Swap by swap through a minibinder for TrkA

The target was the Trk system potassium uptake protein TrkA.

Target sequence: MHIVIMGCGRVGSALAQALEQQGHTVAVIDRDPTSFRRLGSSFGGRRVTGIGFDQDTLREAGIEEAGAFAAVSSGDNSNIIAARVAREMFGVENVAARIYDPRRAEVYQRLGIPTVATVRWTADQMLRRLLPSGAEPLWRDPTGGVQLAEVHTSSSWVGHKISRLQEETGVRVAFVTRLGEAILPSSQTVLQEGDLVHVMMRTDEVHKVEAAFAKGPEEEGGH

Starting binder sequence: MFKKFKSLDYDDEVYSYLKEMFEDIFLEILDKKEDLDKKTFSELLKKFTNFMKELDKQRDEFIKNGISSDEFADVAIKGFIKKILG

This is the structural model for those sequences.
């Protein structure tokens, strides 16, 4: 499909190159034509100098034939205005805006403009480095109802199958890090000492899951 | 050249602040329009886009002439009120 990108910084140039490599046609808009140097000589898409919410600039970029529009400039308000113009004026179905301020990102997401909150994502990554394992999830689903996280796993689980862990705690084990490598376990995989267990779980059950992982398997009751 | 203007240090921050403020106000204008159709949106957007282009030119002119960021801000705000809020 044809994709229009506002902003040719590090994110915009990487996105443009990735989309072209996937076989899409791409137009990139930036106020500063020197920014197009990031696209490299092999980029075959369109380079359009102008303001990303200027209707004439958007038409020059092919917005009327676009299946998607991404606003990834450094300015939150410019990104929001351009995304609104693309959706509301030109009827582009797939519109996204990068928003640094998480409070603005939440507001515009409720108004139906999908947003990528760069500051929130960066803060989440920093928290994972600064805080104990399991304090912050690795990923949250877009609804916020499900998350992926490493959960502290008591050594009492060593020697038990993943199927038993899942059955007793209600999680789905996504992968295990063992000896520095990620393993996609089966239900028959047996936990070993030192395994780092990463689980998909409901966000409203995190404390219950953490308690169960810390407690260990239920006492043998005739199994 | 750029070193000379960089001794004032305020210029990029003042410009960035004004740009964000004007764009924020423009978003409020759009949100408060009860019957914002495509024609009205297009007309408001054209006015705002032209103002922002003029703001960029004014910034460059004020830097070249050594005019203070306070004077730039004052002229820019008065222009926004007249041309956009009018």
């Amino acid at each position: 499909m044809h994709i229009v990108i506002m902003g040719c910084g590090r994110v915009g140039s990487a996105l443009a190159q990735a989309l072209e490599q996937q076989g899409h046609t791409v137009a990139v808009i930036d106020r500063d034509p020197t920014s197009f140097r990031r696209l490299g000589s092999s980029f075959g898409g369109r380079r359009v100098t102008g303001i990303g919410f200027d209707q004439d600039t958007l038409r020059e970029a092919g917005i009327e034939e676009a299946g998607a529009f991404a606003a990834v400039s450094s300015g939150d308000n410019s990104n929001i205005i351009a995304a609104r113009v693309a959706r509301e004026m030109f009827g582009v179905e797939n519109v996204a805006a990068r928003i640094y301020d998480p409070r603005r990102a939440e507001v515009y997401q409720r108004l139906g403009i999908p947003t990528v909150a760069t500051v929130r994502w960066t803060a989440d990554q920093m928290l994972r480095r600064l805080l104990p394992s399991g304090a912050e999830p690795l990923w949250r689903d877009p609804t916020g109802g499900v998350q992926l996280a490493e959960v502290h796993t008591s050594s009492s689980w060593v020697g038990h199958k993943i199927s038993r862990l899942q059955e007793e705690t209600g999680v789905r084990v996504a992968f295990v890090t063992r000896l520095g490598e990620a393993i996609l376990p089966s239900s028959q995989t047996v936990l070993q000492e030192g395994d780092l267990v990463h689980v998909m779980m409901r966000t409203d059950e995190v404390h219950k899951v953490e308690a169960a992982f810390a407690k260990g398997p239920e006492e043998e009751g005739g199994h | 050249m750029f070193k000379k203007f960089k001794s004032l240090d305020y210029d990029d921050e003042v410009y960035s602040y004004l740009k964000e403020m004007f764009e924020d106000i423009f978003l409020e204008i759009l949100d408060k329009k009860e019957d914002l159709d495509k024609k009205t949106f297009s007309e408001l957007l054209k006015k705002f886009t032209n103002f922002m282009k003029e703001l960029d030119k004014q910034r460059d002119e004020f830097i070249k002439n050594g005019i203070s960021s306070d004077e730039f801000a004052d002229v820019a705000i008065k222009g926004f009120i007249k041309k956009i809020l009018g």

Every structure and every effect on binding described here was computed, not measured.

Trial 1 combined E23V in the binder's second helix with K53H in its third, and was a far poorer predicted binder than the starting design. E23 had rested against the target's N77, S78 and I81 and hydrogen bonded to both the backbone and side chain of S78, while K53 had formed a salt bridge with the target's D54. The binder moved to a different pose, where neither new residue held a steady contact. Valine's side chain cannot hydrogen bond and histidine is mostly uncharged, so either swap could have been responsible.

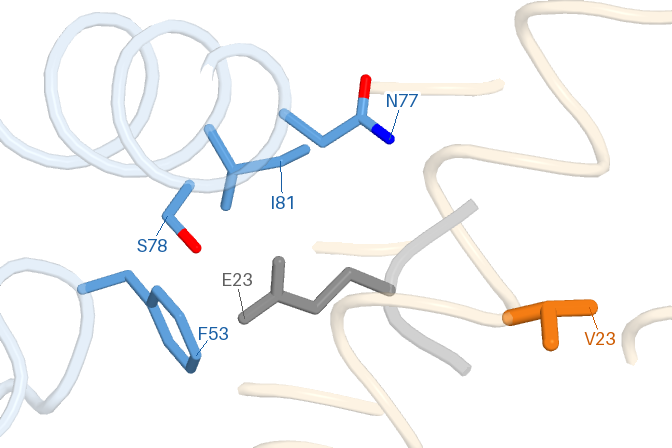
E23V beside the target's F53, N77, S78 and I81, with the old side chain gray, the new one orange and target residues blue. Each close-up shows one of several predicted models, with close polar atoms joined by dashes; the text follows the consensus of the predictions, so the two can differ.

Trial 2 paired E20M with S42T and underperformed badly in silico. The binder's E20 had hydrogen bonded to the target's N77 and formed a salt bridge with R104. Binder S42, in the third helix, had hydrogen bonded to the target's Q55 and lain against M89. Methionine gives up the carboxylate and threonine adds a potentially crowding methyl, but the variant could not be placed reliably, so the cause stayed unclear.

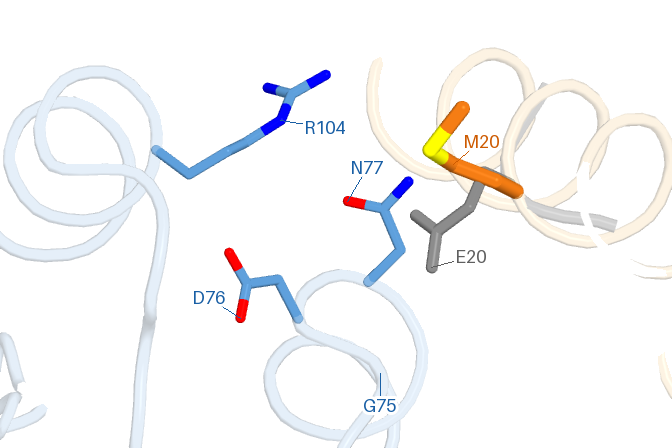
E20M with the target's G75, D76, N77 and R104.

In trial 3, F26I and K38R together were predicted to be damaging. The binder's F26 had leaned on the target's I81, which the smaller isoleucine only grazed. R38 reached further than the lysine had, settling against the target's M89 and hydrogen bonding to its backbone, but the binder's L45 lost touch with Q55 and M89. The lost packing may have outweighed the new bond.

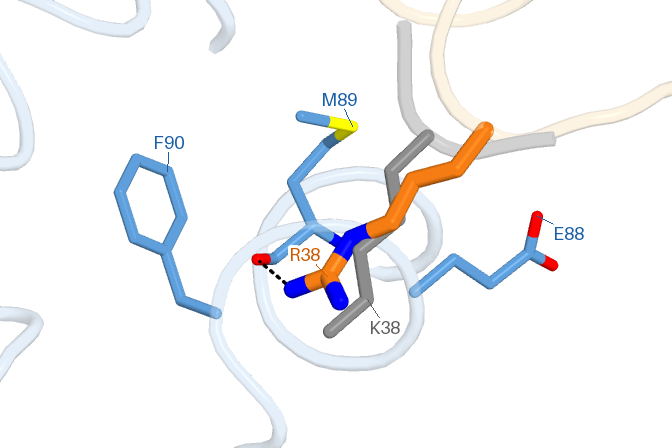
K38R with the target's E88, M89 and F90.

Trial 4, E23Q alone, gave a poorer predicted binder. Glutamine kept the packing against the target's N77, S78 and I81 and the bond to the S78 backbone. The bond to the S78 side chain disappeared, as did the one from the binder's K19 to that serine. Since glutamine is nearly the same shape as glutamate, the carboxylate itself seemed to matter, perhaps by accepting hydrogen bonds while holding K19 in position.

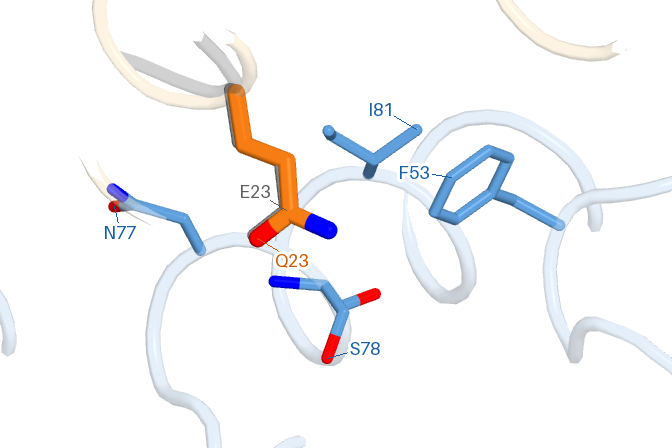
E23Q with the target's F53, N77, S78 and I81.

Trial 5 put F26I together with K53G, a pairing predicted to be severely damaging. No trustworthy pose emerged. Besides shrinking the side chain that had covered the target's I81, it removed the lysine that had paired with the target's D54 and left a flexible glycine in a helix. That plausibly explained a larger drop than in trial 3, although K53G was not tested alone.

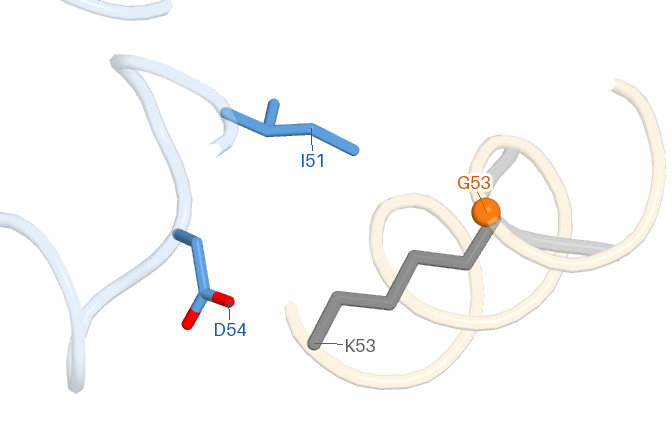
K53G laid onto the earlier design's pose, with the target's I51 and D54.

Trial 6 introduced Y10N and E20D, which outperformed the starting design in silico and became the running best. Binder position 10, in a loop, had no steady target contact before or after. The shorter D20 retained the hydrogen bonds to the target's N77 but gave up the salt bridge with R104, so that bridge appeared dispensable. The contacts did not explain the gain, and neither swap could be credited separately.

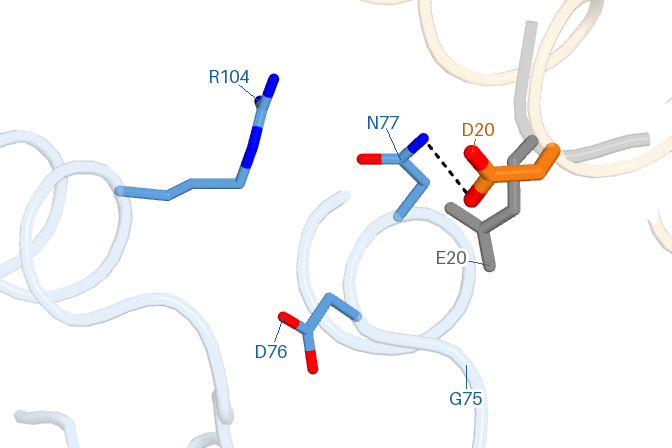
E20D with the target's G75, D76, N77 and R104.

Trial 7 added D24G and L55F, producing a better predicted binder, and both were carried forward. D24, in the binder's second helix, had only brushed the target's N77 and R104, and glycine only brushed N77. Binder position 55, in the third helix, made no steady target contact with either side chain, and S42 lost its packing on the target's M89. Nothing here accounted for the improvement, though a change in how the binder's helices fit together was possible.

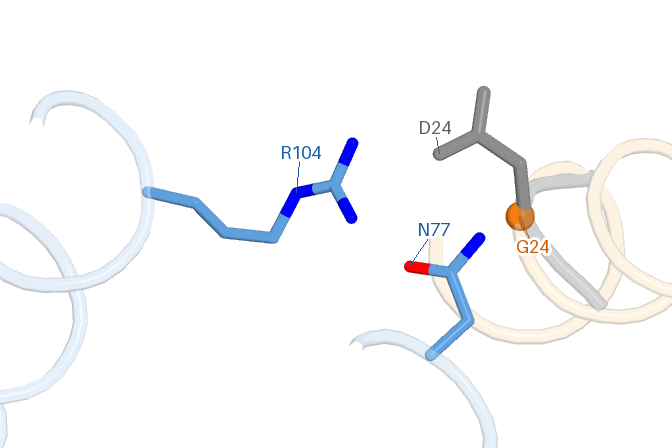
D24G with the target's N77 and R104.

Trial 8, the single swap E23N, fell far below the running best in silico. The complex no longer had a dependable pose. Asparagine is both uncharged and shorter than glutamate, so it probably could neither reproduce the bonds to the target's S78 nor fill the space beside N77 and I81. That would fit a heavier penalty than glutamine's.

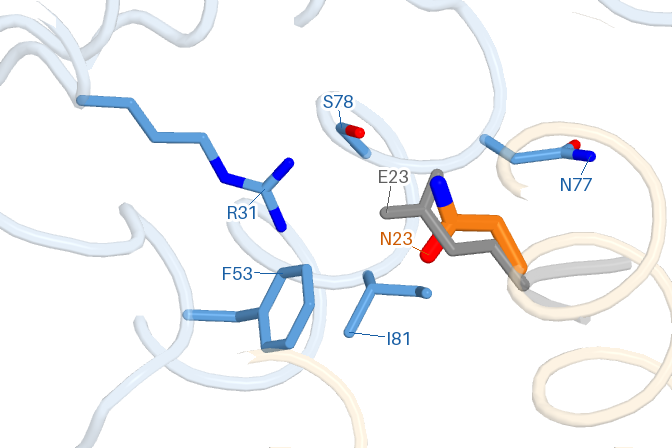
E23N laid onto the earlier design's pose, with the target's R31, F53, N77, S78 and I81.

Trial 9 tried E23M with F48P, and the result was a much poorer predicted binder. Methionine lay against the target's F53, N77 and I81 but made no bond to S78. P48 still touched the target's F53, as the phenylalanine had, though proline tends to disrupt a helix. The binder's D20 gained contacts with the target's D76 and N77, while K19 let go of S78, F26 of I81 and L30 of R84. Either swap could have loosened the interface this way.

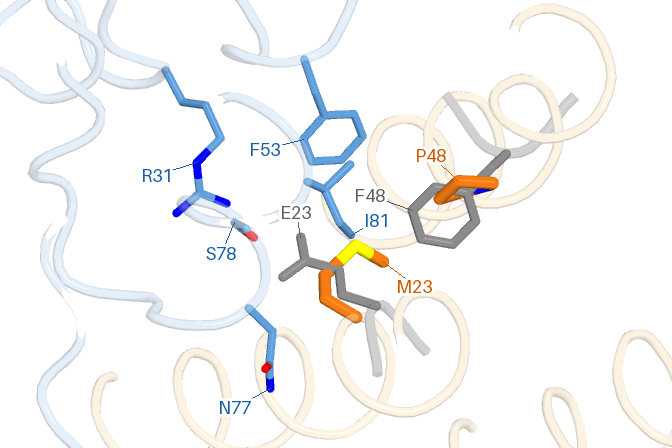
E23M and F48P with the target's R31, F53, N77, S78 and I81.

In trial 10, F62Y was predicted to be tolerated, with about no change, and it was not kept. This position in the binder's third helix had no steady target contact with either ring, so the added hydroxyl presumably had little to affect.

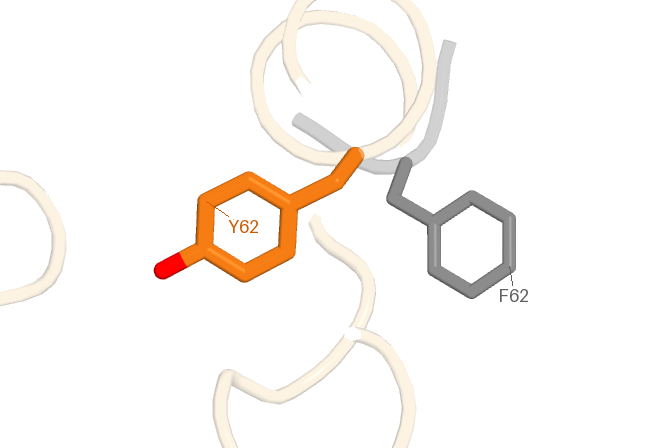
F62Y, with no target residue close enough to be drawn.

Trial 11 combined E23N with L30I and underperformed by a wide margin in silico. The binder's L30 had packed against the target's R84, but with no reliable pose there was no telling whether isoleucine could do the same. E23N had already caused a large drop alone, so little could be learned about L30I.

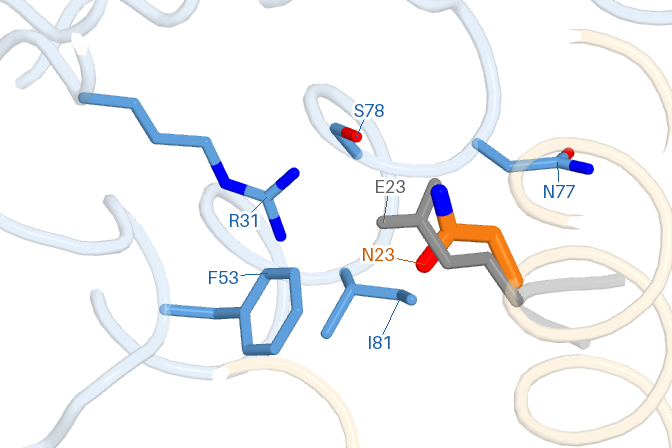
E23N laid onto the earlier design's pose, with the target's R31, F53, N77, S78 and I81.

Trial 12 reversed a charge in the binder's second helix with K19D, which was predicted to be damaging. K19 had sat against the target's R31, a like charge, while hydrogen bonding to S78. Aspartate made a salt bridge with R31 but lost the S78 bond, and the binder's R59 now lay near that target arginine. The bond to S78 may have been worth more than relieving the repulsion, and the new carboxylate was also close to the binder's own acidic D20 and E23.

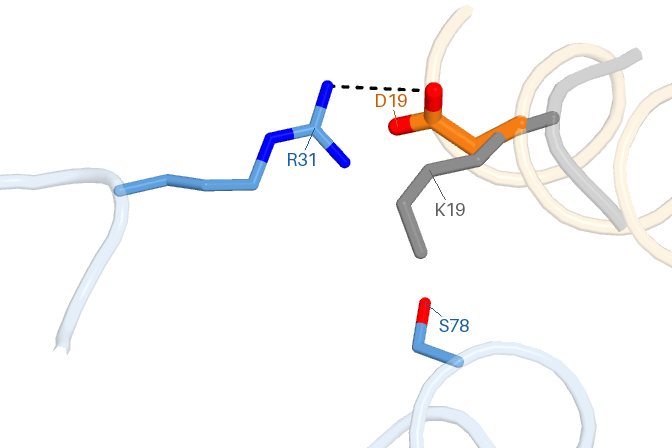
K19D with the target's R31 and S78.

Trial 13, L45E, made a far poorer predicted binder. From the binder's third helix, L45 had nestled among the target's F53, Q55, V85 and M89. Burying a charge in such a largely nonpolar patch is costly, which likely explained why the binder adopted another pose, with E45 making no steady contact.

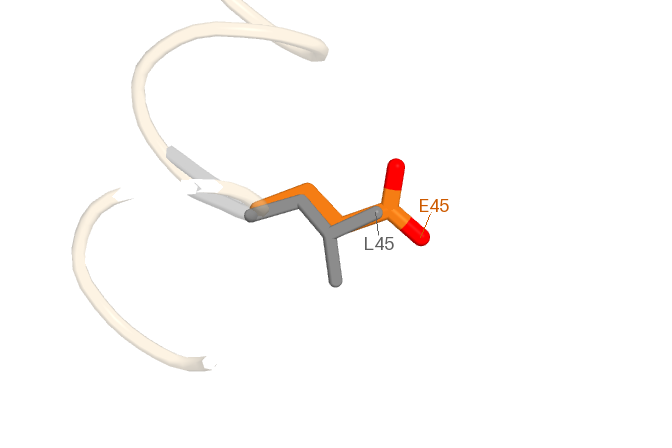
L45E with the old binder laid onto the new pose and no target residue close enough to be drawn.

Trial 14 joined E23N to F48Q and was predicted to be highly damaging. The pose changed, and neither new residue stayed in contact with the target. The binder lost both the E23 bonds to the target's S78 and the F48 ring against the target's F53. Because E23N was enough for a large drop, the cost of F48Q remained unknown.

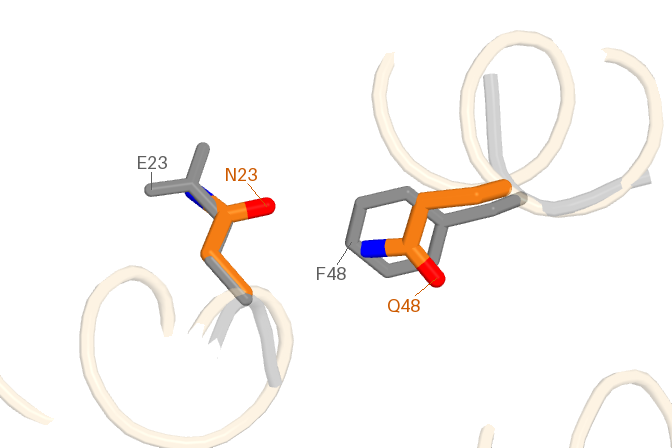
E23N and F48Q with the old binder laid onto the new pose and no target residue close enough to be drawn.

Trial 15, E61I, performed about the same as the running best in silico and was left behind. Neither side chain at this spot in the binder's third helix engaged the target steadily, which fit the indifference to losing a charge.

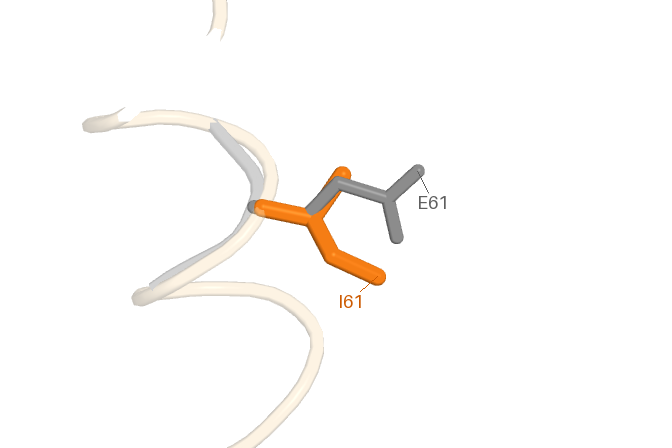
E61I, with no target residue close enough to be drawn.

In trial 16, D56F was predicted to be advantageous and became the running best. D56, in the binder's third helix, had formed a salt bridge with the target's R31, whereas phenylalanine packed against both R31 and I51. An aromatic ring can lie along an arginine and cover a neighboring hydrophobic residue, which may be worth more than an exposed ion pair. The binder's K19 also moved away from R31 and S42 regained its packing on the target's M89, although binder R59 came near the like charge of R31.

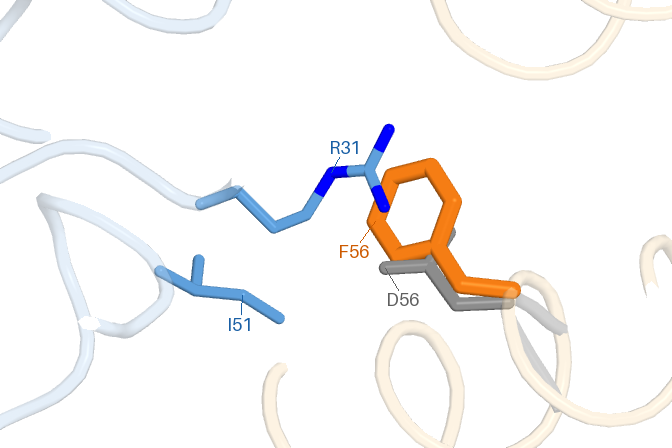
D56F with the target's R31 and I51.

That design was the best overall. It carried Y10N, E20D, D24G, L55F and D56F, had a confidently modelled interface, and was a far better predicted binder than the start.

Final binder sequence: MFKKFKSLDNDDEVYSYLKDMFEGIFLEILDKKEDLDKKTFSELLKKFTNFMKEFFKQRDEFIKNGISSDEFADVAIKGFIKKILG

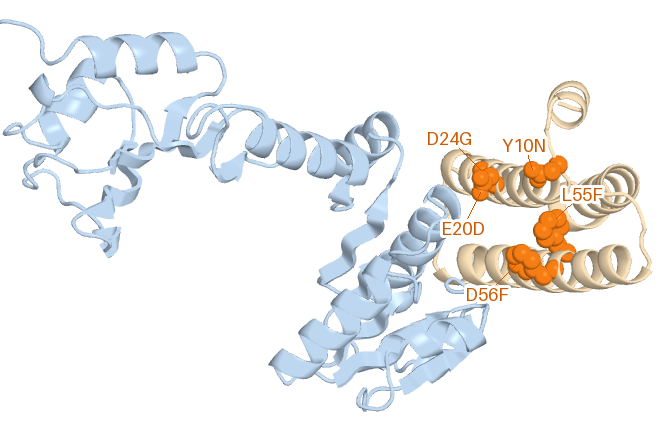
The whole final complex, with the target pale blue, the binder pale orange and the side chains that differ from the start as orange spheres.

For this target, the predictions favored glutamate at binder position 23 and lysine at 19, both bonding to the target's S78, along with leucine at 45 in the patch around the target's F53, V85 and M89. They also preferred an aromatic ring to an acid at binder position 56, against the target's R31 and I51. Aspartate served at binder position 20 beside the target's N77, with no apparent need to reach R104.

The rest of the modelled interface rested on the binder's hydrophobic F26, L27, L30, F41 and F48, its S42 and T49 against the target's Q55 and D54, and salt bridges from binder D31 to target R84 and binder K53 to target D54. None of these was swapped alone, so the case for keeping them was less direct. The predictions argued against shortening or neutralizing the binder's E23, putting an acid at 45, or trading the S78 bond of K19 for a salt bridge with the target's R31.